# Fitting a helical minibinder to a phage-associated protein

This site poses a problem of mixed chemistry: exposed aromatic and aliphatic side chains lie among charged groups and open backbone. A binder must cover the greasy parts without stranding the polar ones. The target is a phage-associated protein from Fusobacteriales, possibly one domain of it, and the binder is a 69-residue, two-helix miniprotein.

Target: MLKYDALDIAKYIIRWCDKNKLRITNLQLQKILFFIQKESIRKRGYGIFSNRIEAWQYGPVVPDVFYQFAGFGAMKLVLYEDLFSDVSPKDIIDDQSKEIIEGILREYIHVSPWDLVAKSHVSNGAWANSISMGEKYPITDQDISYEILKGL

Starting binder: MSRERALELLREILENHREGVRDRLEYIRRHAERGTPIEEVEDMAEAFEEEERSYFRFLREFLREYLGR

The predicted pose of the binder on its target:
């Protein structure tokens, strides 16, 4: 099982968006990372990244990635080489993982950030159950597996 | 980073920020017009405020670090 650092997945996403002349914001990125993790679990039985996902007020967040890009606010994410130490892509992501990432991107990249928030707030889903325990409560791969089993 | 490059990057950052502000304000306007429950519209505004605080903290740090000398 290959699991990545979510920041490497995030950089891949940002480069993919740039290559395709598409806009992505930090708010969208966090929801897309959640859906990528869910799709990986749905297809393979395990997540694509090892980083913690938390239930925040506005949906799932991967804090390790969120704080890296917090300064962008609502801006389009750009890997400005003067501000990021390693912007050259390392092609460390395997083809099956790329297919999962790109499939979710094609599905959701055109969905507005707030519509993505709403999609992550599925009643009785992983986010909803974790946020009921407290803001920033973890969303585990097992929580996501239960959401999938419920058909959500 | 040279001063010339920093000023060029600042222009890109400011323009990018302007687009982000427009996007968020358009979403708030659209939802208010659609009759989205006021609490949800307030959540959108609150989230945007948090985004702006983080952006301006970054901007101040950028100015000091790359244009302050």
């Amino acid at each position: 099982m290959l699991k990545y650092d979510a920041l490497d997945i995030a950089k891949y996403i940002i480069r993919w968006c740039d290559k395709n002349k598409l806009r992505i914001t930090n708010l969208q990125l966090q929801k897309i990372l959640f859906f990528i993790q869910k799709e990986s679990i749905r297809k393979r039985g395990y997540g694509i990244f090892s980083n913690r996902i938390e239930a925040w007020q506005y949906g799932p967040v991967v804090p390790d990635v969120f704080y890296q890009f917090a300064g962008f606010g609502a801006m389009k994410l750009v890997l400005y080489e003067d501000l990021f130490s390693d912007v050259s892509p390392k092609d460390i992501i395997d083809d099956q993982s790329k297919e999962i990432i790109e499939g979710i991107l094609r599905e959701y990249i055109h969905v507005s950030p707030w519509d993505l928030v709403a999609k992550s707030h599925v009643s009785n889903g992983a986010w909803a159950n974790s946020i009921s325990m407290g803001e920033k409560y973890p969303i585990t791969d097992q929580d996501i597996s239960y959401e999938i089993l419920k058909g959500l | 980073m040279s001063r010339e490059r920093a000023l060029e990057l600042l222009r890109e950052i400011l323009e990018n920020h302007r687009e982000g502000v427009r996007d968020r304000l358009e979403y708030i306007r659209r939802h208010a017009e659609r009759g989205t429950p006021i609490e949800e519209v307030e959540d959108m505004a609150e989230a945007f405020e948090e985004e702006e605080r983080s952006y301006f903290r970054f901007l101040r740090e950028f100015l000091r670090e790359y244009l302050g000398r």

All structures and binding effects here are computed, not measured. Each variant is built from and compared with the baseline, the best design so far.

## The Trp114 patch and the helices beside it

What is the predicted binding verdict on Y27E/M44Q?

Result: Favorable, with stronger binding predicted. The binder's Tyr27 rests against target Ser112 and Trp114. Glu27 keeps the Trp114 contact, reaches Pro113, and hydrogen-bonds to Ser112 and the Trp114 backbone, donors that plausibly suit a carboxylate. Gln44 touches Trp114 as Met44 does. Elsewhere, binder Asp23 pairs with target Arg23, and binder His31 and Arg34 engage target Asp115. Neither swap is isolated, and both enter the baseline.

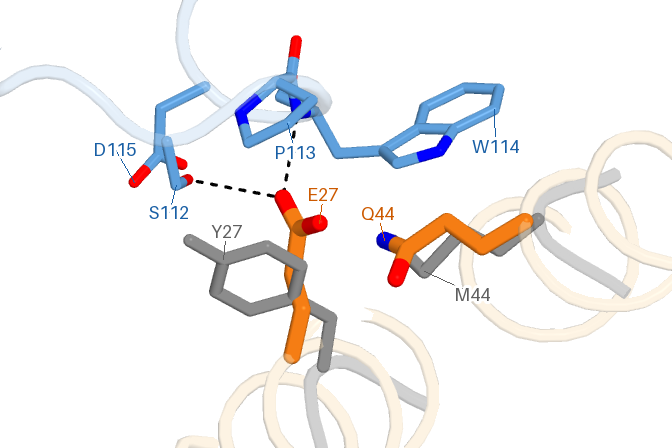
Y27E/M44Q beside Ser112, Pro113, Trp114 and Asp115, with old side chains gray, new ones orange and target residues blue. These views use one predicted model apiece and draw its polar contacts as dashes; the text follows the consensus of the predictions, so the two can differ.

Where does R24M/Q44L belong: stronger binder, weaker binder or no change?

Result: Weaker binder, by prediction. On helix 1, Arg24 lies against target Ala74 and Trp114, whereas Met24 only grazes Ala74. Leu44 keeps Gln44's contact with Trp114, and binder Asp43 gains one, but Glu27 leaves target Pro113. Losing arginine's reach may explain the decline.

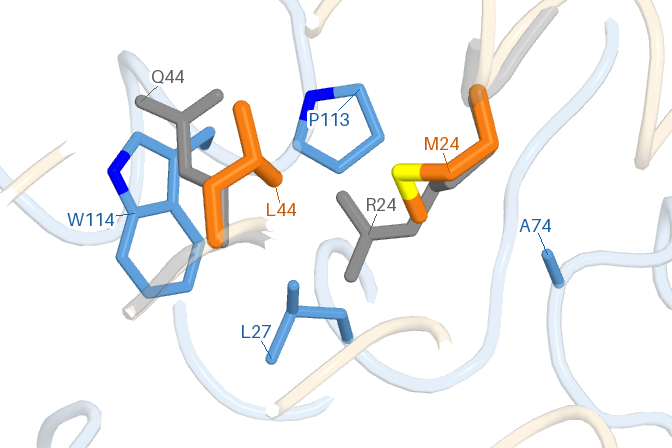
R24M/Q44L with target Leu27, Ala74, Pro113 and Trp114.

Does L9I/R24Y/Y55Q compromise binding?

Result: Yes, predicted binding is severely compromised. Ile9 keeps target Tyr80 but trades Leu9's greasy partner, Leu83, for Asp82. Tyr24 retains Trp114 but not Ala74, and Gln55 replaces an aromatic ring against target Met75. Binder Glu27 also loses its hydrogen bonds, suggesting that the disturbance spreads beyond the swapped positions.

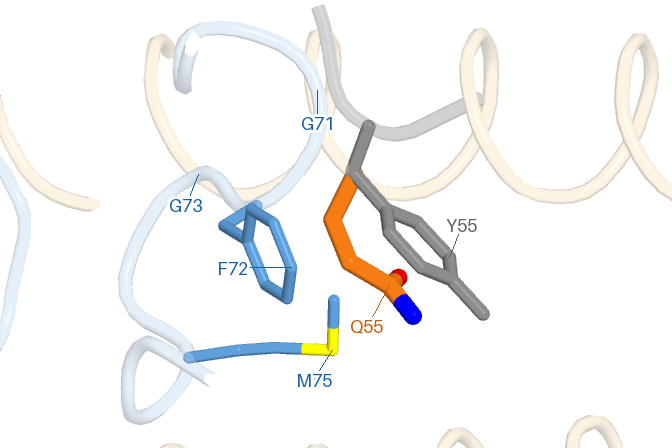
Y55Q with target Gly71, Phe72, Gly73 and Met75.

Would R30M/E46Q/A47L likely loosen the binder's hold?

Result: Unlikely; the predicted hold stays about the same. Leu47 on helix 2 keeps Ala47's contacts with target Tyr58 and Trp114 and adds Leu27. Met30 gives up Arg30's faint touch on Ser112, while Gln46 skims Tyr58 much as Glu46 does. A larger side chain seems to fit at 47, but the set brings no net gain and is not kept.

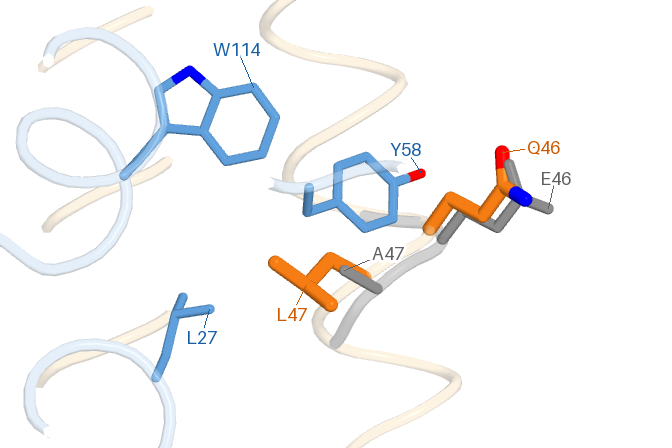
A47L/E46Q with target Leu27, Tyr58 and Trp114.

## The middle of the interface and its polar edge

Is D23L/F48L/S54N an upgrade over the baseline?

Result: Yes, it is a predicted upgrade. Leu23 replaces Asp23's salt bridge to target Arg23 with nonpolar contact. Leu48 draws back from Ala74, which Phe48 touches, and Asn54 settles against Ala70, which Ser54 only brushes. Binder Asn16 gains a hydrogen bond to target Tyr80, and Arg24 moves from Ala74 to Pro113. The gain may reflect a small reseating of the helices. All three swaps join the baseline.

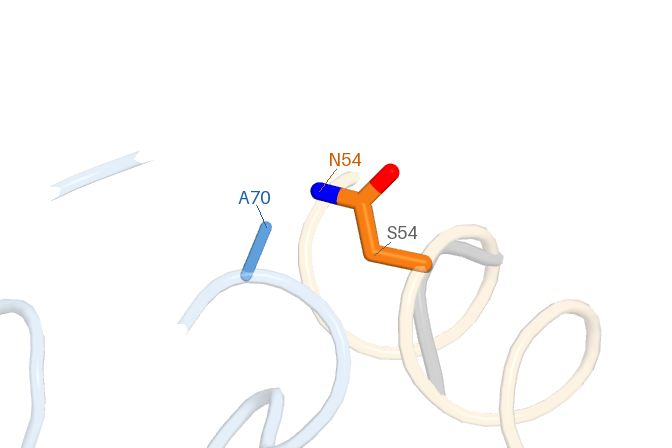
S54N beside target Ala70.

Suppose someone swaps in E27Y/E46D/E52L. Would binding improve?

Result: No, a large downgrade is predicted. The binder docks differently, with Tyr27 against target Phe84, in place of Glu27's bonds to Ser112 and Trp114. The shorter Asp46 lacks the hydrogen bond that Glu46 now makes to Tyr58, and Leu52 loses Glu52's slight contact with Ala74. The starting design accommodates Tyr27, so tyrosine alone may not explain the shift.

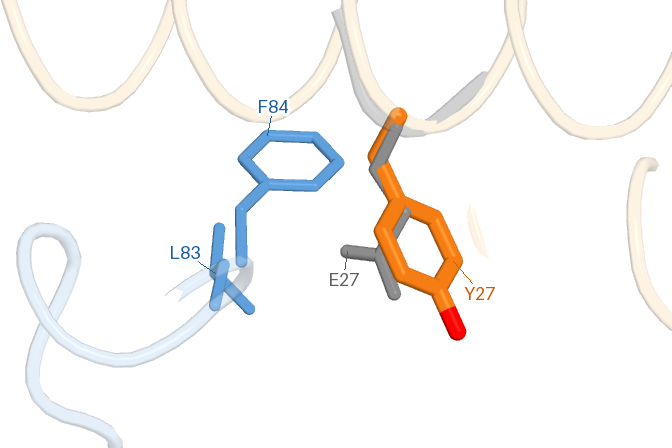
E27Y with target Leu83 and Phe84, the baseline overlaid on the variant's pose.

What is the binding verdict on N16Y/G20A/F58M?

Result: Very unfavorable, with much weaker predicted binding and no reliable placement. In the baseline, Asn16 hydrogen-bonds to target Tyr80 and the Lys76 backbone, Gly20 sits near Arg23 and Ala74, and Phe58 covers Gly71 and Leu83. Added bulk at 16 and 20 could crowd the target, while methionine lacks the flat face of Phe58.

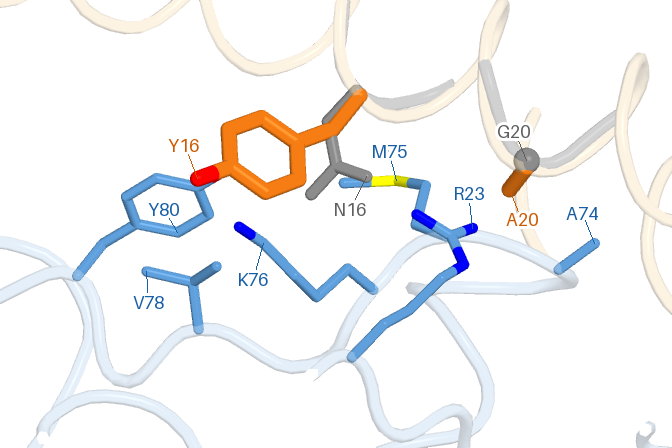
N16Y/G20A overlaid on the baseline pose, near target Arg23, Ala74, Met75, Lys76 and Tyr80.

Does E27I/R34E sort as stronger, weaker or unchanged?

Result: Much weaker in the prediction, which finds no dependable complex. Isoleucine's side chain cannot accept Glu27's hydrogen bonds. Glu34 puts a negative charge where Arg34 forms a salt bridge with target Asp115. Either change could unsettle this end of helix 1.

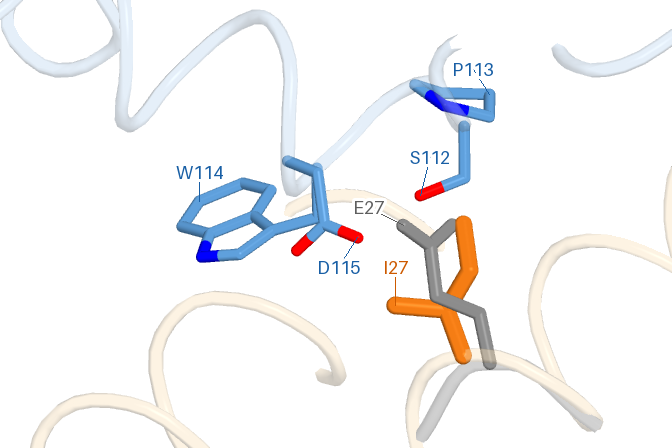
E27I overlaid on the baseline pose, beside target Ser112, Pro113, Trp114 and Asp115.

## Tyr80, Asp82, Leu83 and the contacts opposite

Is binding compromised by R5Y/F58Q?

Result: Yes, badly, according to the prediction, and the binder's position becomes uncertain. Tyrosine cannot reproduce Arg5's salt bridge to target Asp82. Glutamine puts a polar amide where Phe58 covers Gly71 and Leu83, so both electrostatic and hydrophobic support probably suffer.

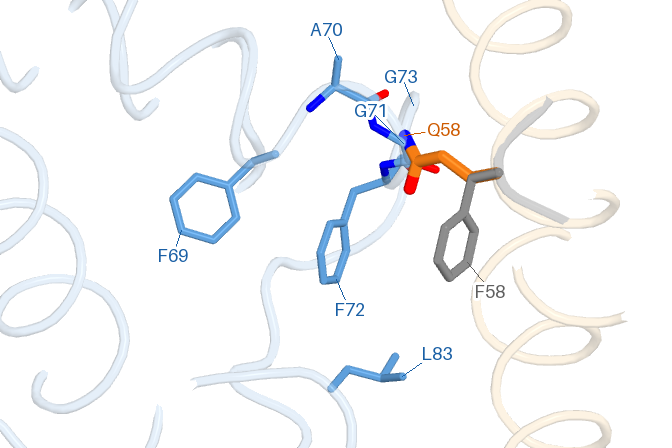
F58Q overlaid on the baseline pose, near target Phe69, Ala70, Gly71, Phe72 and Leu83.

Is I13V/E19S/E46N likely to weaken the hold?

Result: Yes, the predicted hold weakens greatly, leaving no trustworthy docking. All three swaps shorten side chains. Binder Ile13 nestles against target Met75 and Tyr80, Glu19 grazes Arg23, and Glu46 hydrogen-bonds to Tyr58. Small losses of reach may add up, though their shares are unknown.

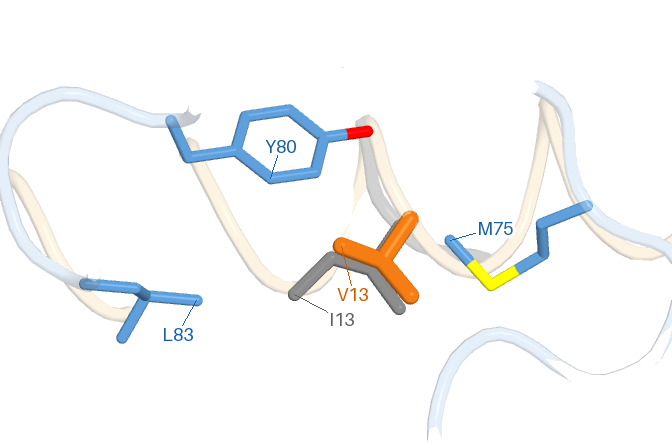
I13V overlaid on the baseline pose, with target Met75, Tyr80 and Leu83.

Does R5I/E27D/E51L improve on the baseline?

Result: No, it is a steep predicted downgrade, without a settled binding mode. Ile5 removes the charge that pairs with target Asp82. Asp27 keeps its charge but may be too short to reach Ser112 and the Trp114 backbone. Leu51 puts a branched hydrocarbon where Glu51 meets target Gly73.

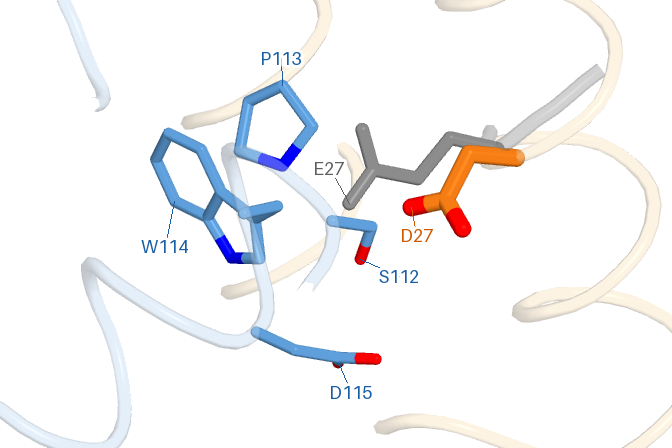
E27D overlaid on the baseline pose, beside target Ser112, Pro113, Trp114 and Asp115.

Suppose Q44L/F58K goes in. Would that be an upgrade?

Result: No, predicted binding drops sharply. Leu44 still touches target Trp114, but Lys58 keeps only Gly71 and loses Phe58's contact with Leu83. Binder Met1 and Arg5 both release Asp82, although Leu9 gains Phe84. A charge on this greasy patch probably unseats the neighboring contacts, but Q44L, also present in an earlier weaker variant, may contribute.

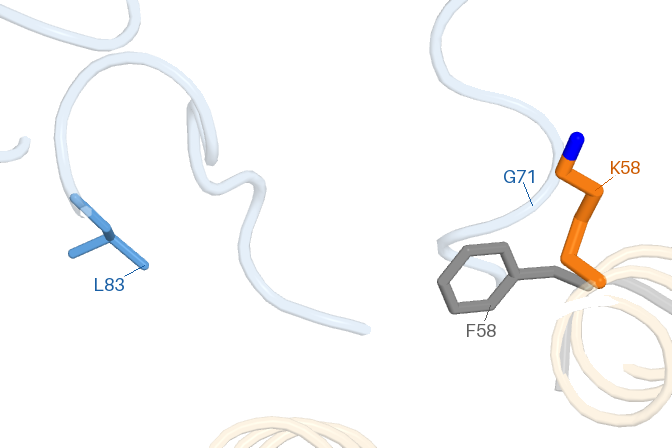
F58K with target Gly71 and Leu83.

## Around the Gly73–Tyr80 stretch

What is the verdict on E12I/E51Q?

Result: Strongly unfavorable, with far weaker binding predicted and no credible pose. Binder Glu12 merely brushes target Tyr80, and Glu51 rests on Gly73. Both swaps remove a negative charge, but these modest contacts do not explain so large a fall.

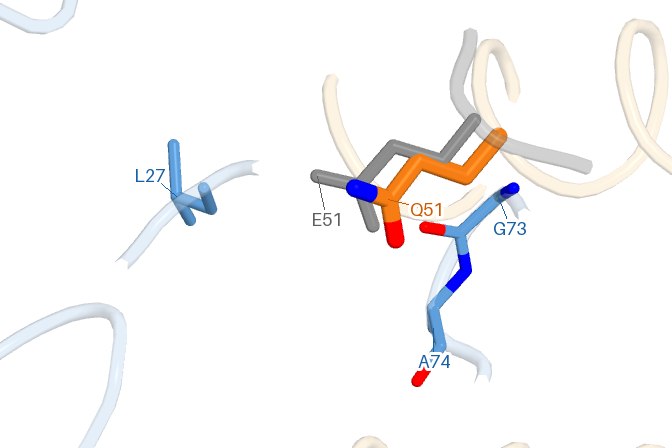
E51Q overlaid on the baseline pose, with target Leu27, Gly73 and Ala74.

Which bin fits N16F/E46A/Y55K: stronger, weaker or no change?

Result: Far weaker, as modelled, and the binder shifts to another pose. Phe16 meets target Gln68, Phe69 and Tyr80, without Asn16's hydrogen bonds. Ala46 loses Tyr58, and Lys55 leaves Met75 to skim Gly71 and Tyr80. The new aromatic contacts apparently cannot make up for these losses.

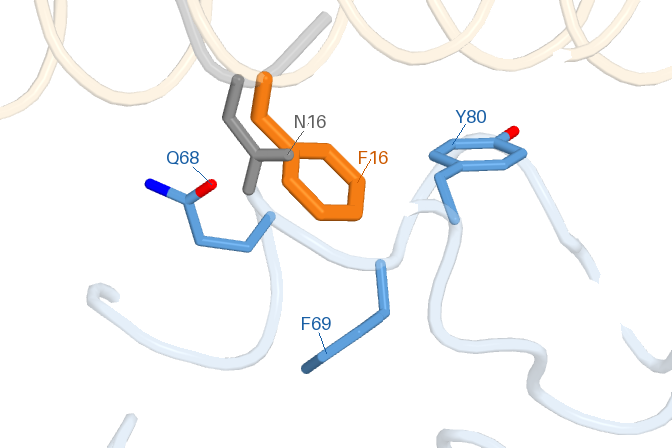
N16F with target Gln68, Phe69 and Tyr80, the baseline overlaid on the variant's pose.

Does E12M/E27Q/E52Y compromise binding?

Result: Yes, predicted binding falls steeply, and the complex cannot be placed with confidence. Glu12 and Glu52 have only glancing contacts with target Tyr80 and Ala74. Gln27 matches glutamate's length, but its neutral amide may bond less well to Ser112 and the Trp114 backbone. Losing three negative charges together could also matter.

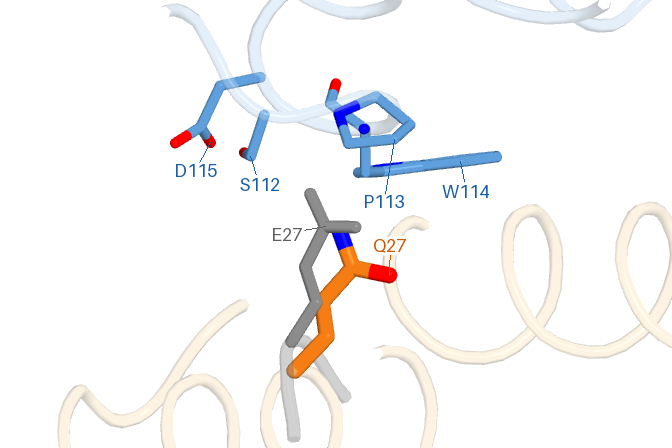
E27Q overlaid on the baseline pose, beside target Ser112, Pro113, Trp114 and Asp115.

Would N54S/Y55F likely loosen the hold?

Result: Unlikely; the predicted hold is about the same. Ser54 has lighter contact with target Ala70 than Asn54 does, while Phe55 lies against Met75 just like Tyr55. This suggests that the hydroxyl at 55 is dispensable and that Asn54 alone does not account for the earlier gain. The baseline stays.

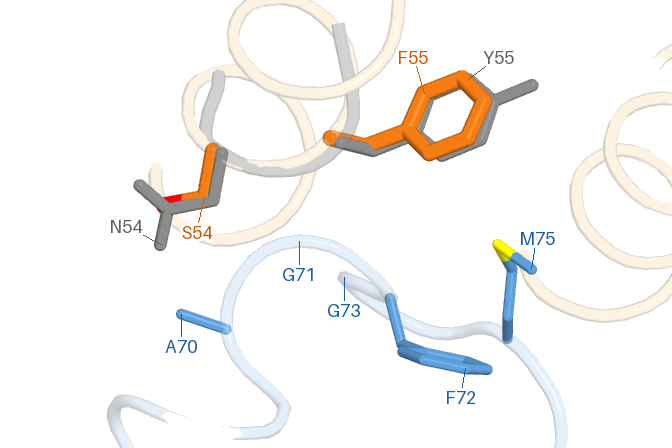
Y55F/N54S with target Ala70, Gly71, Phe72, Gly73 and Met75.

Is R5A/L23I/Y55D an upgrade?

Result: No, it is a major predicted downgrade, with no well-defined docking. Ala5 cannot pair with target Asp82, and Ile23 reshapes the side chain lying along Arg23. Asp55 replaces the ring against Met75 with a short, charged group, probably a poor partner for a thioether.

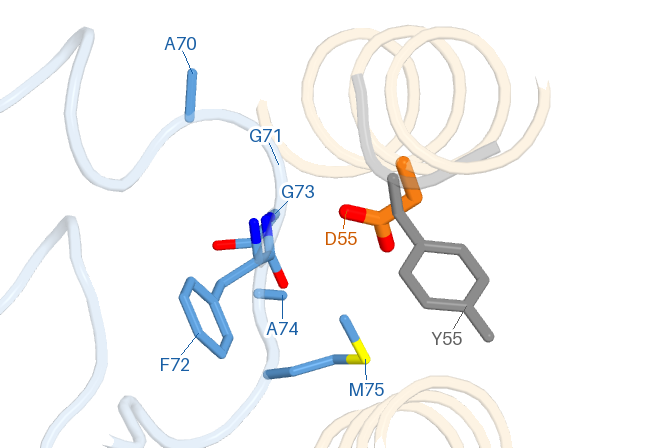
Y55D with target Ala70, Gly71, Phe72, Gly73, Ala74 and Met75.

## The whole interface

The best design carries D23L/Y27E/M44Q/F48L/S54N. Its modelled interface is confident, and its predicted binding is far stronger than that of the starting binder.

Final binder: MSRERALELLREILENHREGVRLRLEEIRRHAERGTPIEEVEDQAEALEEEERNYFRFLREFLREYLGR

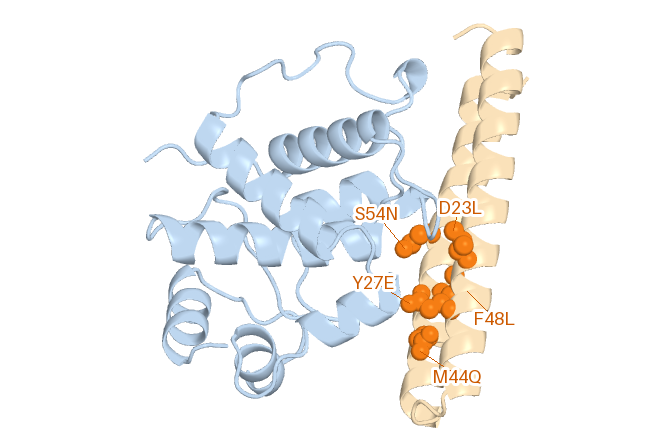
The final complex, with the target pale blue, the binder pale orange and side chains that differ from the start as orange spheres.

Because the swaps come in groups, each positional preference is an inference. At the polar sites, the predictions favor binder Glu27 for target Ser112 and the Trp114 backbone, even with Asp115 nearby, and His31 and Arg34 for Asp115 itself. They also favor Arg5 for Asp82, the compact amide of Asn16 for Tyr80 and the Lys76 backbone, and long side chains in Arg24 by Pro113 and Glu46 by Tyr58.

For nonpolar cover, they favor Leu9 and Ile13 around target Tyr80, Phe58 over Gly71 and Leu83, and tyrosine or phenylalanine at 55 against Met75. Leu23 and Gln44 serve beside target Arg23 and Trp114, and positions 30, 47 and 54 appear more forgiving.

The predictions argue against replacing the rings at 55 and 58 with charged or small polar groups, putting an aromatic at 16, removing the positive charge at 5 or reversing it at 34, and shortening or neutralizing Glu27. Even lightly engaged glutamates, such as Glu12 and Glu51, deserve caution.